Antibody substitutions at a basic surface of a MIP18 family-like protein

An arginine on a helix of the target, a MIP18 family-like domain-containing protein, reaches between the heavy and light chains of an antibody Fv, with further arginines and a lysine nearby. All structures and binding effects described here are predicted by computation, and none has been measured.

Target sequence: MGRKHVALQRRVARVLAGWNDPHDTKPYPQLDIVQQVDIAEDGEVNLTVKPARPHCPCCLLDLDALRKRLLEVKGVSFVQINVVDIPAAPRWTRAVNR

Starting Fv: VH: EVQLVQSGAEVKKPGASVKVSCKASGYDFTKQTIHWVRQAPGQGLEWIGGILARLDYKVYRRKFQGRVTMTADTSTSTVYMELSSLRSEDTAVYYCARENEYDAFDVWGQGTLVTVSS VL: DVQVTQSPSSLSASVGDRVTITCRSSQSLLSSKGKNDLSWYLHKPGKAPQLLIYEASNRASGVPDRFSGSGSGTDFTLTISSLQPEDFATYYCMQSADAFFTFGQGTKVEIK

Folding the sequences together gives this model.
Amino acid sequence: MGRKHVALQRRVARVLAGWNDPHDTKPYPQLDIVQQVDIAEDGEVNLTVKPARPHCPCCLLDLDALRKRLLEVKGVSFVQINVVDIPAAPRWTRAVNR
Amino acid sequence: EVQLVQSGAEVKKPGASVKVSCKASGYDFTKQTIHWVRQAPGQGLEWIGGILARLDYKVYRRKFQGRVTMTADTSTSTVYMELSSLRSEDTAVYYCARENEYDAFDVWGQGTLVTVSS
Amino acid sequence: DVQVTQSPSSLSASVGDRVTITCRSSQSLLSSKGKNDLSWYLHKPGKAPQLLIYEASNRASGVPDRFSGSGSGTDFTLTISSLQPEDFATYYCMQSADAFFTFGQGTKVEIK
Repeated sequence: MGRKHVALQRRVARVLAGWNDPHDTKPYPQLDIVQQVDIAEDGEVNLTVKPARPHCPCCLLDLDALRKRLLEVKGVSFVQINVVDIPAAPRWTRAVNR
Repeated sequence: EVQLVQSGAEVKKPGASVKVSCKASGYDFTKQTIHWVRQAPGQGLEWIGGILARLDYKVYRRKFQGRVTMTADTSTSTVYMELSSLRSEDTAVYYCARENEYDAFDVWGQGTLVTVSS
Repeated sequence: DVQVTQSPSSLSASVGDRVTITCRSSQSLLSSKGKNDLSWYLHKPGKAPQLLIYEASNRASGVPDRFSGSGSGTDFTLTISSLQPEDFATYYCMQSADAFFTFGQGTKVEIK
């Protein structure tokens, strides 16, 4: 794992550590919302998430905001958020990544 | 007011271990990485490693891997750095520091003198 | 590893003097977002280091405007436009472009 890749991981981790669910003061990782984080050496970030409230428009908008915030991180070239484990997962995935 | 307050000075013999504490106040310390930096007599600043408590994410400089362990206690808002197999070259003032969103260290502890002597 | 080297190692100056300190990096510190991963610190004996400049040119909160940072890529400068009694200290640059943070060796600014 290259040293610049570790710096990228550090910066992405900082964003995730501080990103709270809109209905709870706890961060996404503590609410088991973040299922998987894949950070490629070229700056592609693939985040797999299970929303806590699968019918809440606020949660969908918050995922869009998270994707935009991650795109601001130094070294990040691309962000995709894959929504899983809810009935509308494919729709949410298309909406967040537009 | 954001503060980092460190434990007091330590005197150790070669081969022993030292554990220095860094208590954070005035912010949610689990959201930002705490780093450890030391300065040996007559030398410059040397980065040792860092810990992001919320995710238990740790990075150590290669020369310290195997001798350093960083831990956090969220109930007391305290980060610890333990350095084992101490040598005289480890005599230094040890600082904890908070990393901000611009990859800089914006808040520092007061420093902890660790003296390693026979 | 990214190395940073400061010049000079020490200097003597009087109150009111303009002081410049340079930091040179072995690799470019310019990130993909156009920001330089370099910061400057002031350190006095018996006190904690203090952040002066982040991202090469931005003053940290509470830092007087006589301190300025410039440069990009591999060459950076800290300037003190009019040295004050409280500015006699050792100054360090630090790179944050990779996994390991690296400080320059320091520049000691002493009273003439």

Numbering is sequential along each chain, and the central arginine is target Arg10. Antibody residues are labelled heavy-chain or light-chain. Each design is compared with the parent sequence, the best up to that point.

Heavy-chain p.Leu52Ile/light-chain p.Asp37Glu is predicted to impair binding severely. In the parent, the CDR-H2 leucine rests against target Ala13 and Ala17, and the CDR-L1 aspartate forms salt bridges with target Arg11 and Lys74. Altered branching or a longer acid may fit poorly, but the design has no reliable placement to show which matters.

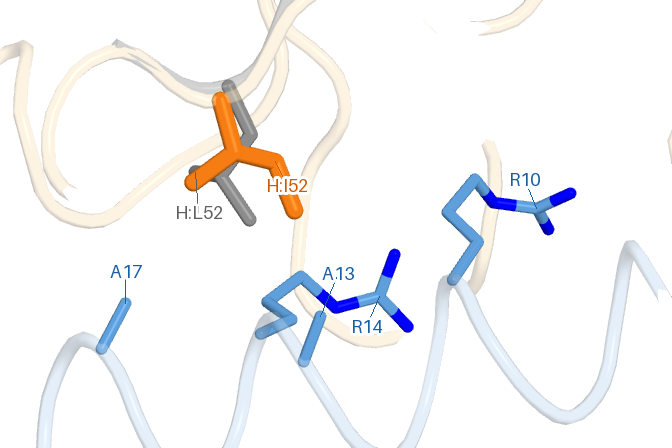
Heavy-chain p.Leu52Ile, with the old side chain gray, the new one orange, and target Arg10, Ala13, Arg14 and Ala17 blue. The close-ups each come from a single predicted structure, whose polar contacts are dashed; a bond that most other predictions lack is treated as absent in the text.

With heavy-chain p.Glu99Asn/p.Glu101Ala, the modelled interaction gets much weaker. In the parent CDR-H3, position 99 pairs with target Arg10 and Arg14, whereas position 101 only grazes Arg14. Lost charge pairing is a plausible cause, although the substitutions are not separated and the new geometry is uncertain.

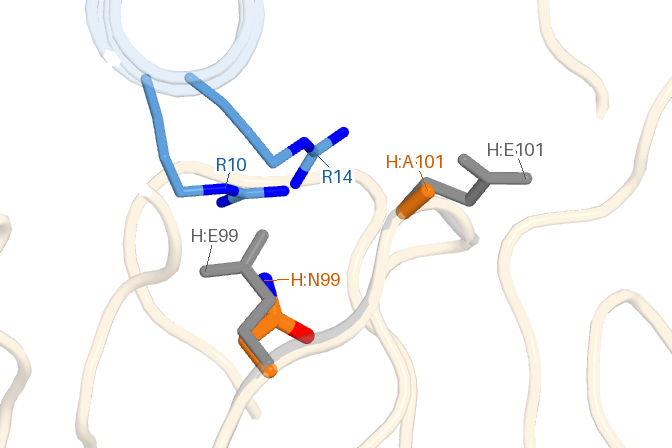
Heavy-chain p.Glu99Asn/p.Glu101Ala, overlaid on the parent pose, with target Arg10 and Arg14.

Heavy-chain p.Arg54Ile weakens the modelled interaction. The CDR-H2 arginine lies against target Ala17 and Pro27 and hydrogen-bonds to the Ala17 backbone. An isoleucine side chain cannot supply that bond, a possible explanation in the absence of a dependable structure.

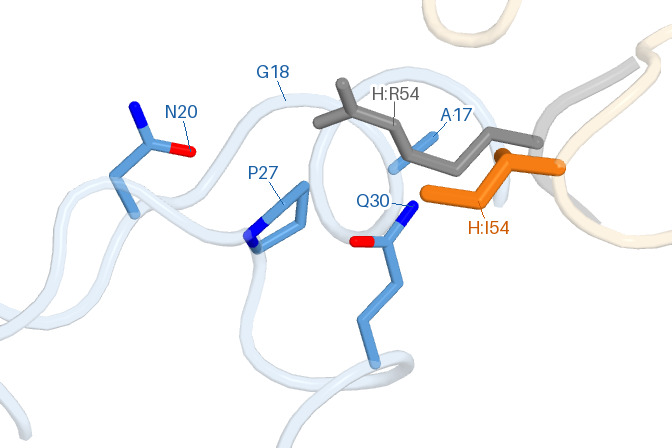
Heavy-chain p.Arg54Ile near target Ala17, Pro27 and Gln30.

Light-chain p.Ser32Asn is predicted to improve binding and is carried forward. The CDR-L1 serine hydrogen-bonds to the backbone of target Gly75. Asparagine keeps that bond, adds another to the Val76 backbone and packs against Gly75, suggesting that its longer amide better reaches this target loop.

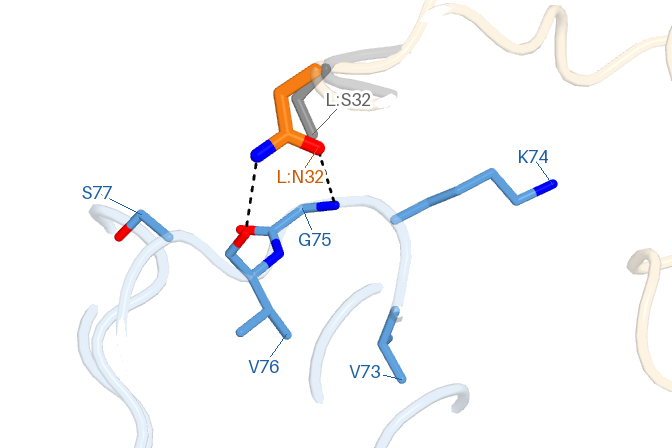
Light-chain p.Ser32Asn beside target Gly75 and Val76.

The modelled interaction gets stronger with heavy-chain p.Tyr57Arg/p.Glu101Asp, and both substitutions enter the parent sequence. The CDR-H2 arginine lies against target Arg10, as tyrosine does, and adds a hydrogen bond to the target Val6 backbone. Position 101 bonds to target Arg14 through its backbone before and after, while heavy-chain Glu99 gains packing against Arg10. Neither substitution can be credited alone.

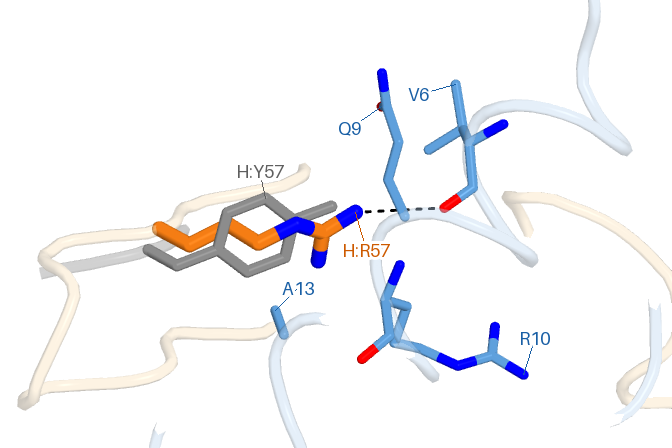
Heavy-chain p.Tyr57Arg with target Val6 and Arg10.

Heavy-chain p.Lys31Glu makes the modelled interaction much weaker. The CDR-H1 lysine contacts target Gly18, whereas glutamate merely brushes Arg14. Added negative charge apparently does not compensate for lost packing, even on this basic target.

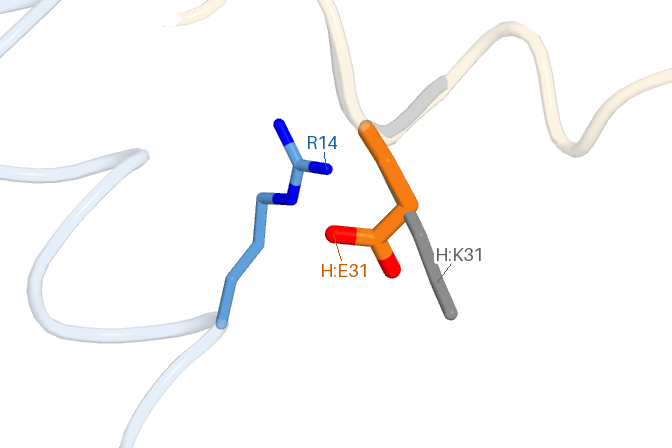
Heavy-chain p.Lys31Glu near target Arg14, with the parent overlaid on the new pose.

Heavy-chain p.Asn100Glu/light-chain p.Phe101Tyr is expected to impair binding sharply. The CDR-L3 tyrosine retains packing against target Arg10 and adds a hydrogen bond to it, and heavy-chain Asp101 gains a salt bridge to target Arg69. However, heavy-chain position 100 loses its backbone bond to target Arg14, and heavy-chain Arg57 and Glu99 lose their Arg10 contacts. These losses may outweigh the gains.

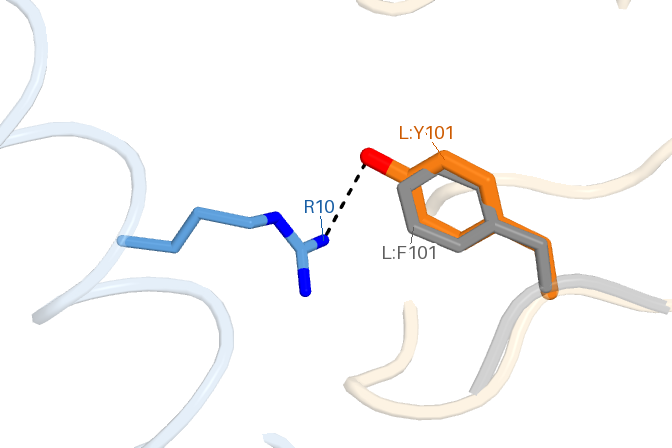
Light-chain p.Phe101Tyr beside target Arg10.

Light-chain p.Asp98Trp greatly weakens the modelled interaction. The CDR-L3 aspartate forms a salt bridge with target Arg3 and bonds through its backbone to Arg10. Tryptophan instead meets target Arg69 and Glu72 in a different binding orientation, suggesting that the small acid helps position the antibody.

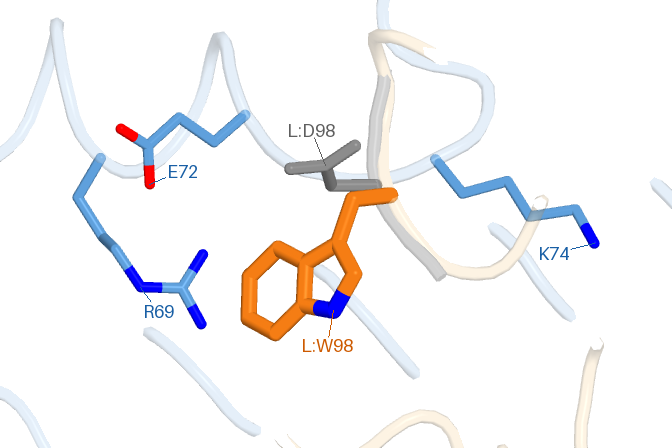
Light-chain p.Asp98Trp near target Arg69, Glu72 and Lys74, with the parent overlaid on the new pose.

Predicted binding is heavily impaired by light-chain p.Asn32Ser/p.Ala97Tyr. Serine gives up the bond to target Val76 and the packing against Gly75. Tyrosine presses against target Lys4, which alanine scarcely reaches, and heavy-chain Arg54 loses contact with target Gln30. The reversion probably contributes, given the earlier comparison at position 32, but tyrosine's share is unknown.

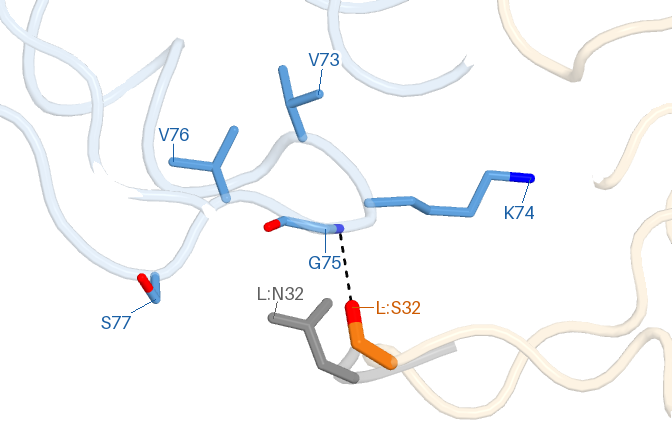
Light-chain p.Asn32Ser beside target Gly75 and Val76.

For heavy-chain p.Asp101Thr/light-chain p.Asp37Gln, the modelled interaction is far weaker. No trustworthy arrangement emerges. Threonine could in principle keep the backbone bond to target Arg14, whereas neutral glutamine cannot keep the salt bridges to target Arg11 and Lys74, making it the likelier, though unproven, cause.

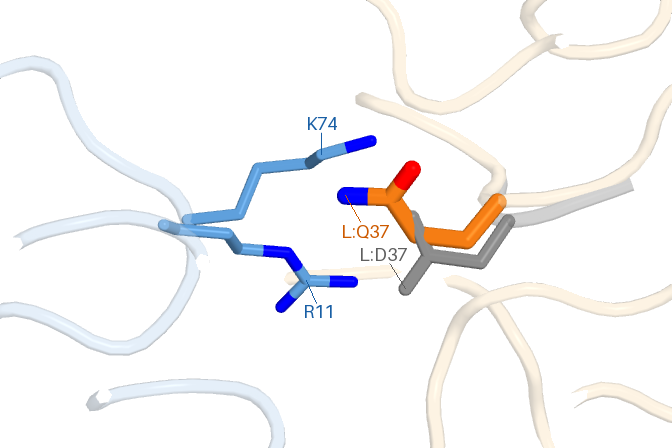
Light-chain p.Asp37Gln, overlaid on the parent pose, with target Arg11 and Lys74.

Light-chain p.Lys33Trp/p.Asp37Ser is predicted to impair binding greatly. The CDR-L1 lysine hydrogen-bonds to the backbones of target Leu71 and Val76 and runs alongside Glu72, Val73 and Lys74. The design removes both this flexible donor and the acid serving Arg11 and Lys74. Either loss could matter, and the resulting placement is unresolved.

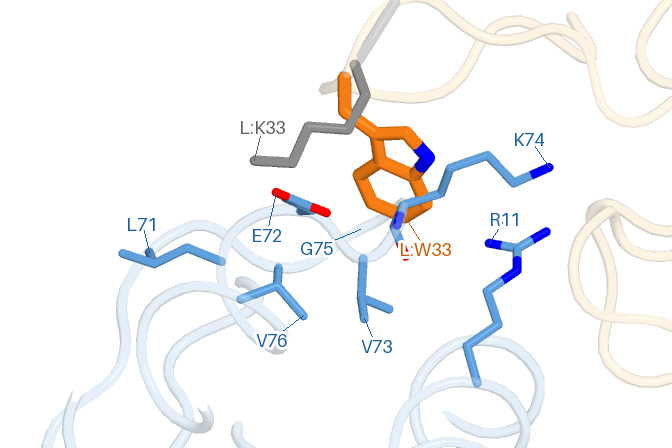
Light-chain p.Lys33Trp, overlaid on the parent pose, with target Arg11 and Leu71 through Val76.

Heavy-chain p.Tyr102Trp leaves predicted binding essentially unchanged and is not retained. Either aromatic ring at this CDR-H3 position makes only marginal contact with target Lys74, consistent with a peripheral role.

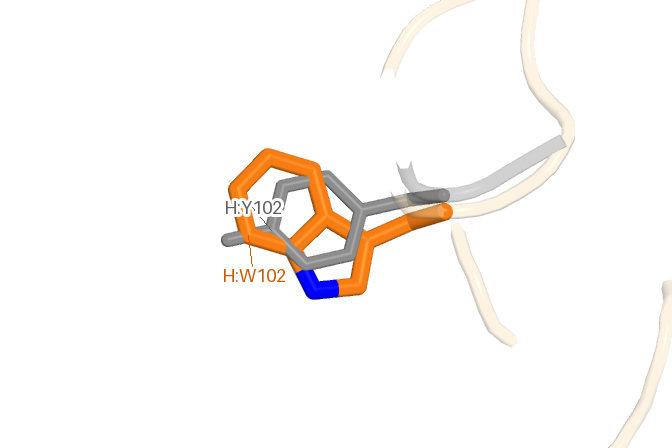
Heavy-chain p.Tyr102Trp, with no target residue close enough to be drawn.

With light-chain p.Phe100Asp, the modelled interaction gets stronger, and this design becomes the parent sequence. The CDR-L3 phenylalanine simply rests against target Arg3, whereas aspartate forms a salt bridge with it, joining light-chain Asp1 and Asp98. Charge pairing appears to suit this position better than aromatic packing.

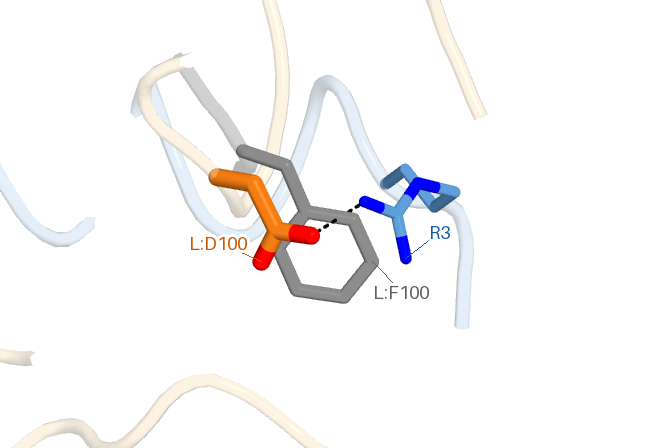
Light-chain p.Phe100Asp beside target Arg3.

Heavy-chain p.Arg57Gln/light-chain p.Asn32Leu strongly impairs predicted binding. Glutamine loses the packing against target Arg10, as does heavy-chain Glu99. Leucine still touches target Gly75, but its nonpolar side chain cannot hydrogen-bond to the loop backbone. Both changes may contribute.

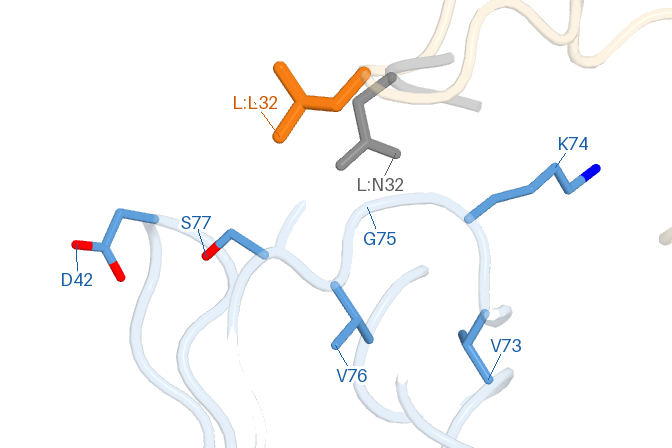
Light-chain p.Asn32Leu with target Lys74, Gly75 and Val76.

The modelled interaction gets much weaker with light-chain p.Asn32Trp. Bonds to target Gly75 and Val76 give way to packing against Glu72 and Lys74. The antibody shifts, and heavy-chain Asn100 loses its backbone bond to target Arg14, suggesting that bulk here disturbs distant contacts too.

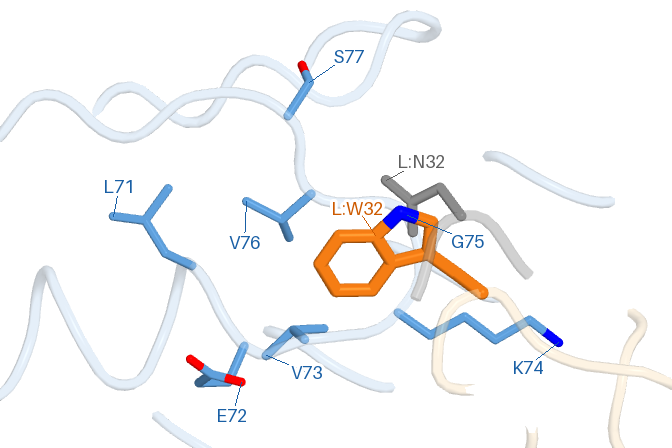
Light-chain p.Asn32Trp with target Leu71 through Ser77.

Heavy-chain p.Arg57Gln/light-chain p.Phe101Asp is predicted to impair binding. Both original side chains lie against target Arg10, but glutamine only skims target Gln9 and Ala13, and aspartate finds no stable partner. Heavy-chain Asp103 also loses its salt bridge to Arg10. New heavy-chain contacts with target Arg3 and Val6 apparently fail to compensate.

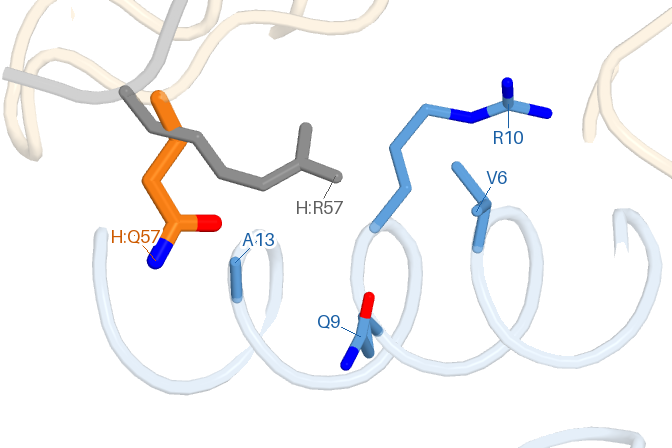
Heavy-chain p.Arg57Gln with target Val6, Gln9, Arg10 and Ala13.

Light-chain p.Ala99Gln leaves the modelled interaction far weaker. The CDR-L3 alanine sits against target Arg3 and Val6, with a backbone-to-backbone bond to Arg3. Glutamine bonds to target Arg3 and Lys4, but the antibody moves, pulling heavy-chain Leu52 off target Ala13 and Ala17 and heavy-chain Lys31 off target Gly18. The original orientation probably needs a small residue here.

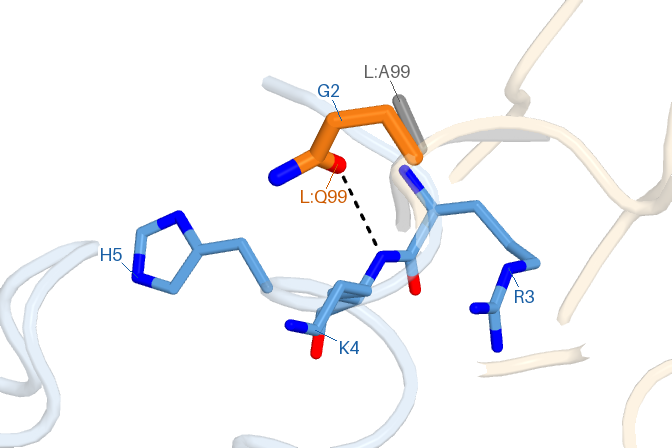
Light-chain p.Ala99Gln near target Arg3 and Lys4, with the parent overlaid on the new pose.

The highest-ranked design combines heavy-chain p.Tyr57Arg/p.Glu101Asp with light-chain p.Ser32Asn/p.Phe100Asp. Its modelled interaction is much stronger than that of the starting Fv, and its interface is confidently predicted. Heavy-chain Arg57 still packs against target Arg10, although its bond to Val6 does not persist.

Final Fv: VH: EVQLVQSGAEVKKPGASVKVSCKASGYDFTKQTIHWVRQAPGQGLEWIGGILARLDRKVYRRKFQGRVTMTADTSTSTVYMELSSLRSEDTAVYYCARENDYDAFDVWGQGTLVTVSS VL: DVQVTQSPSSLSASVGDRVTITCRSSQSLLSNKGKNDLSWYLHKPGKAPQLLIYEASNRASGVPDRFSGSGSGTDFTLTISSLQPEDFATYYCMQSADADFTFGQGTKVEIK

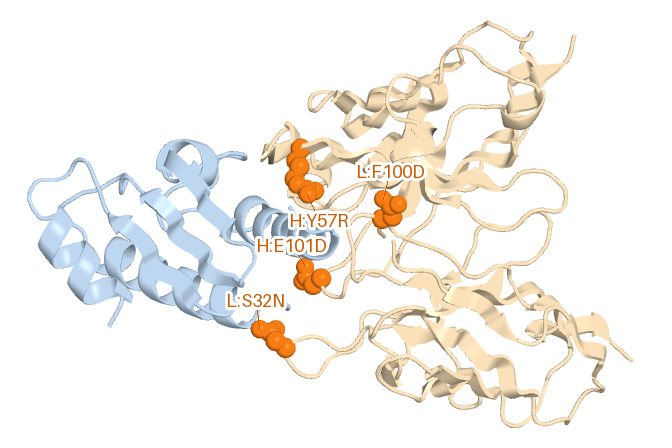
The final complex, with the target pale blue, the antibody pale orange and the side chains that differ from the start as orange spheres.

The predictions favor acids placed directly against the target's basic residues: heavy-chain Glu99 and Asp103 around Arg10 and Arg14, light-chain Asp37 at Arg11 and Lys74, and light-chain Asp98 and Asp100 at Arg3. They also favor hydrogen-bond donors, light-chain Asn32 and Lys33, along the target backbone from Leu71 to Val76, and heavy-chain Arg54 at target Ala17. Packing comes from heavy-chain Arg57 and light-chain Phe101 against target Arg10, and from heavy-chain Leu52 and Lys31 against the small residues of the same helix. Several of these preferences rest only on contacts or paired substitutions.

The predictions disfavor tryptophan at light-chain positions 32 and 98, a long side chain in place of light-chain Ala99, and acids that sacrifice an existing contact without gaining a charged partner.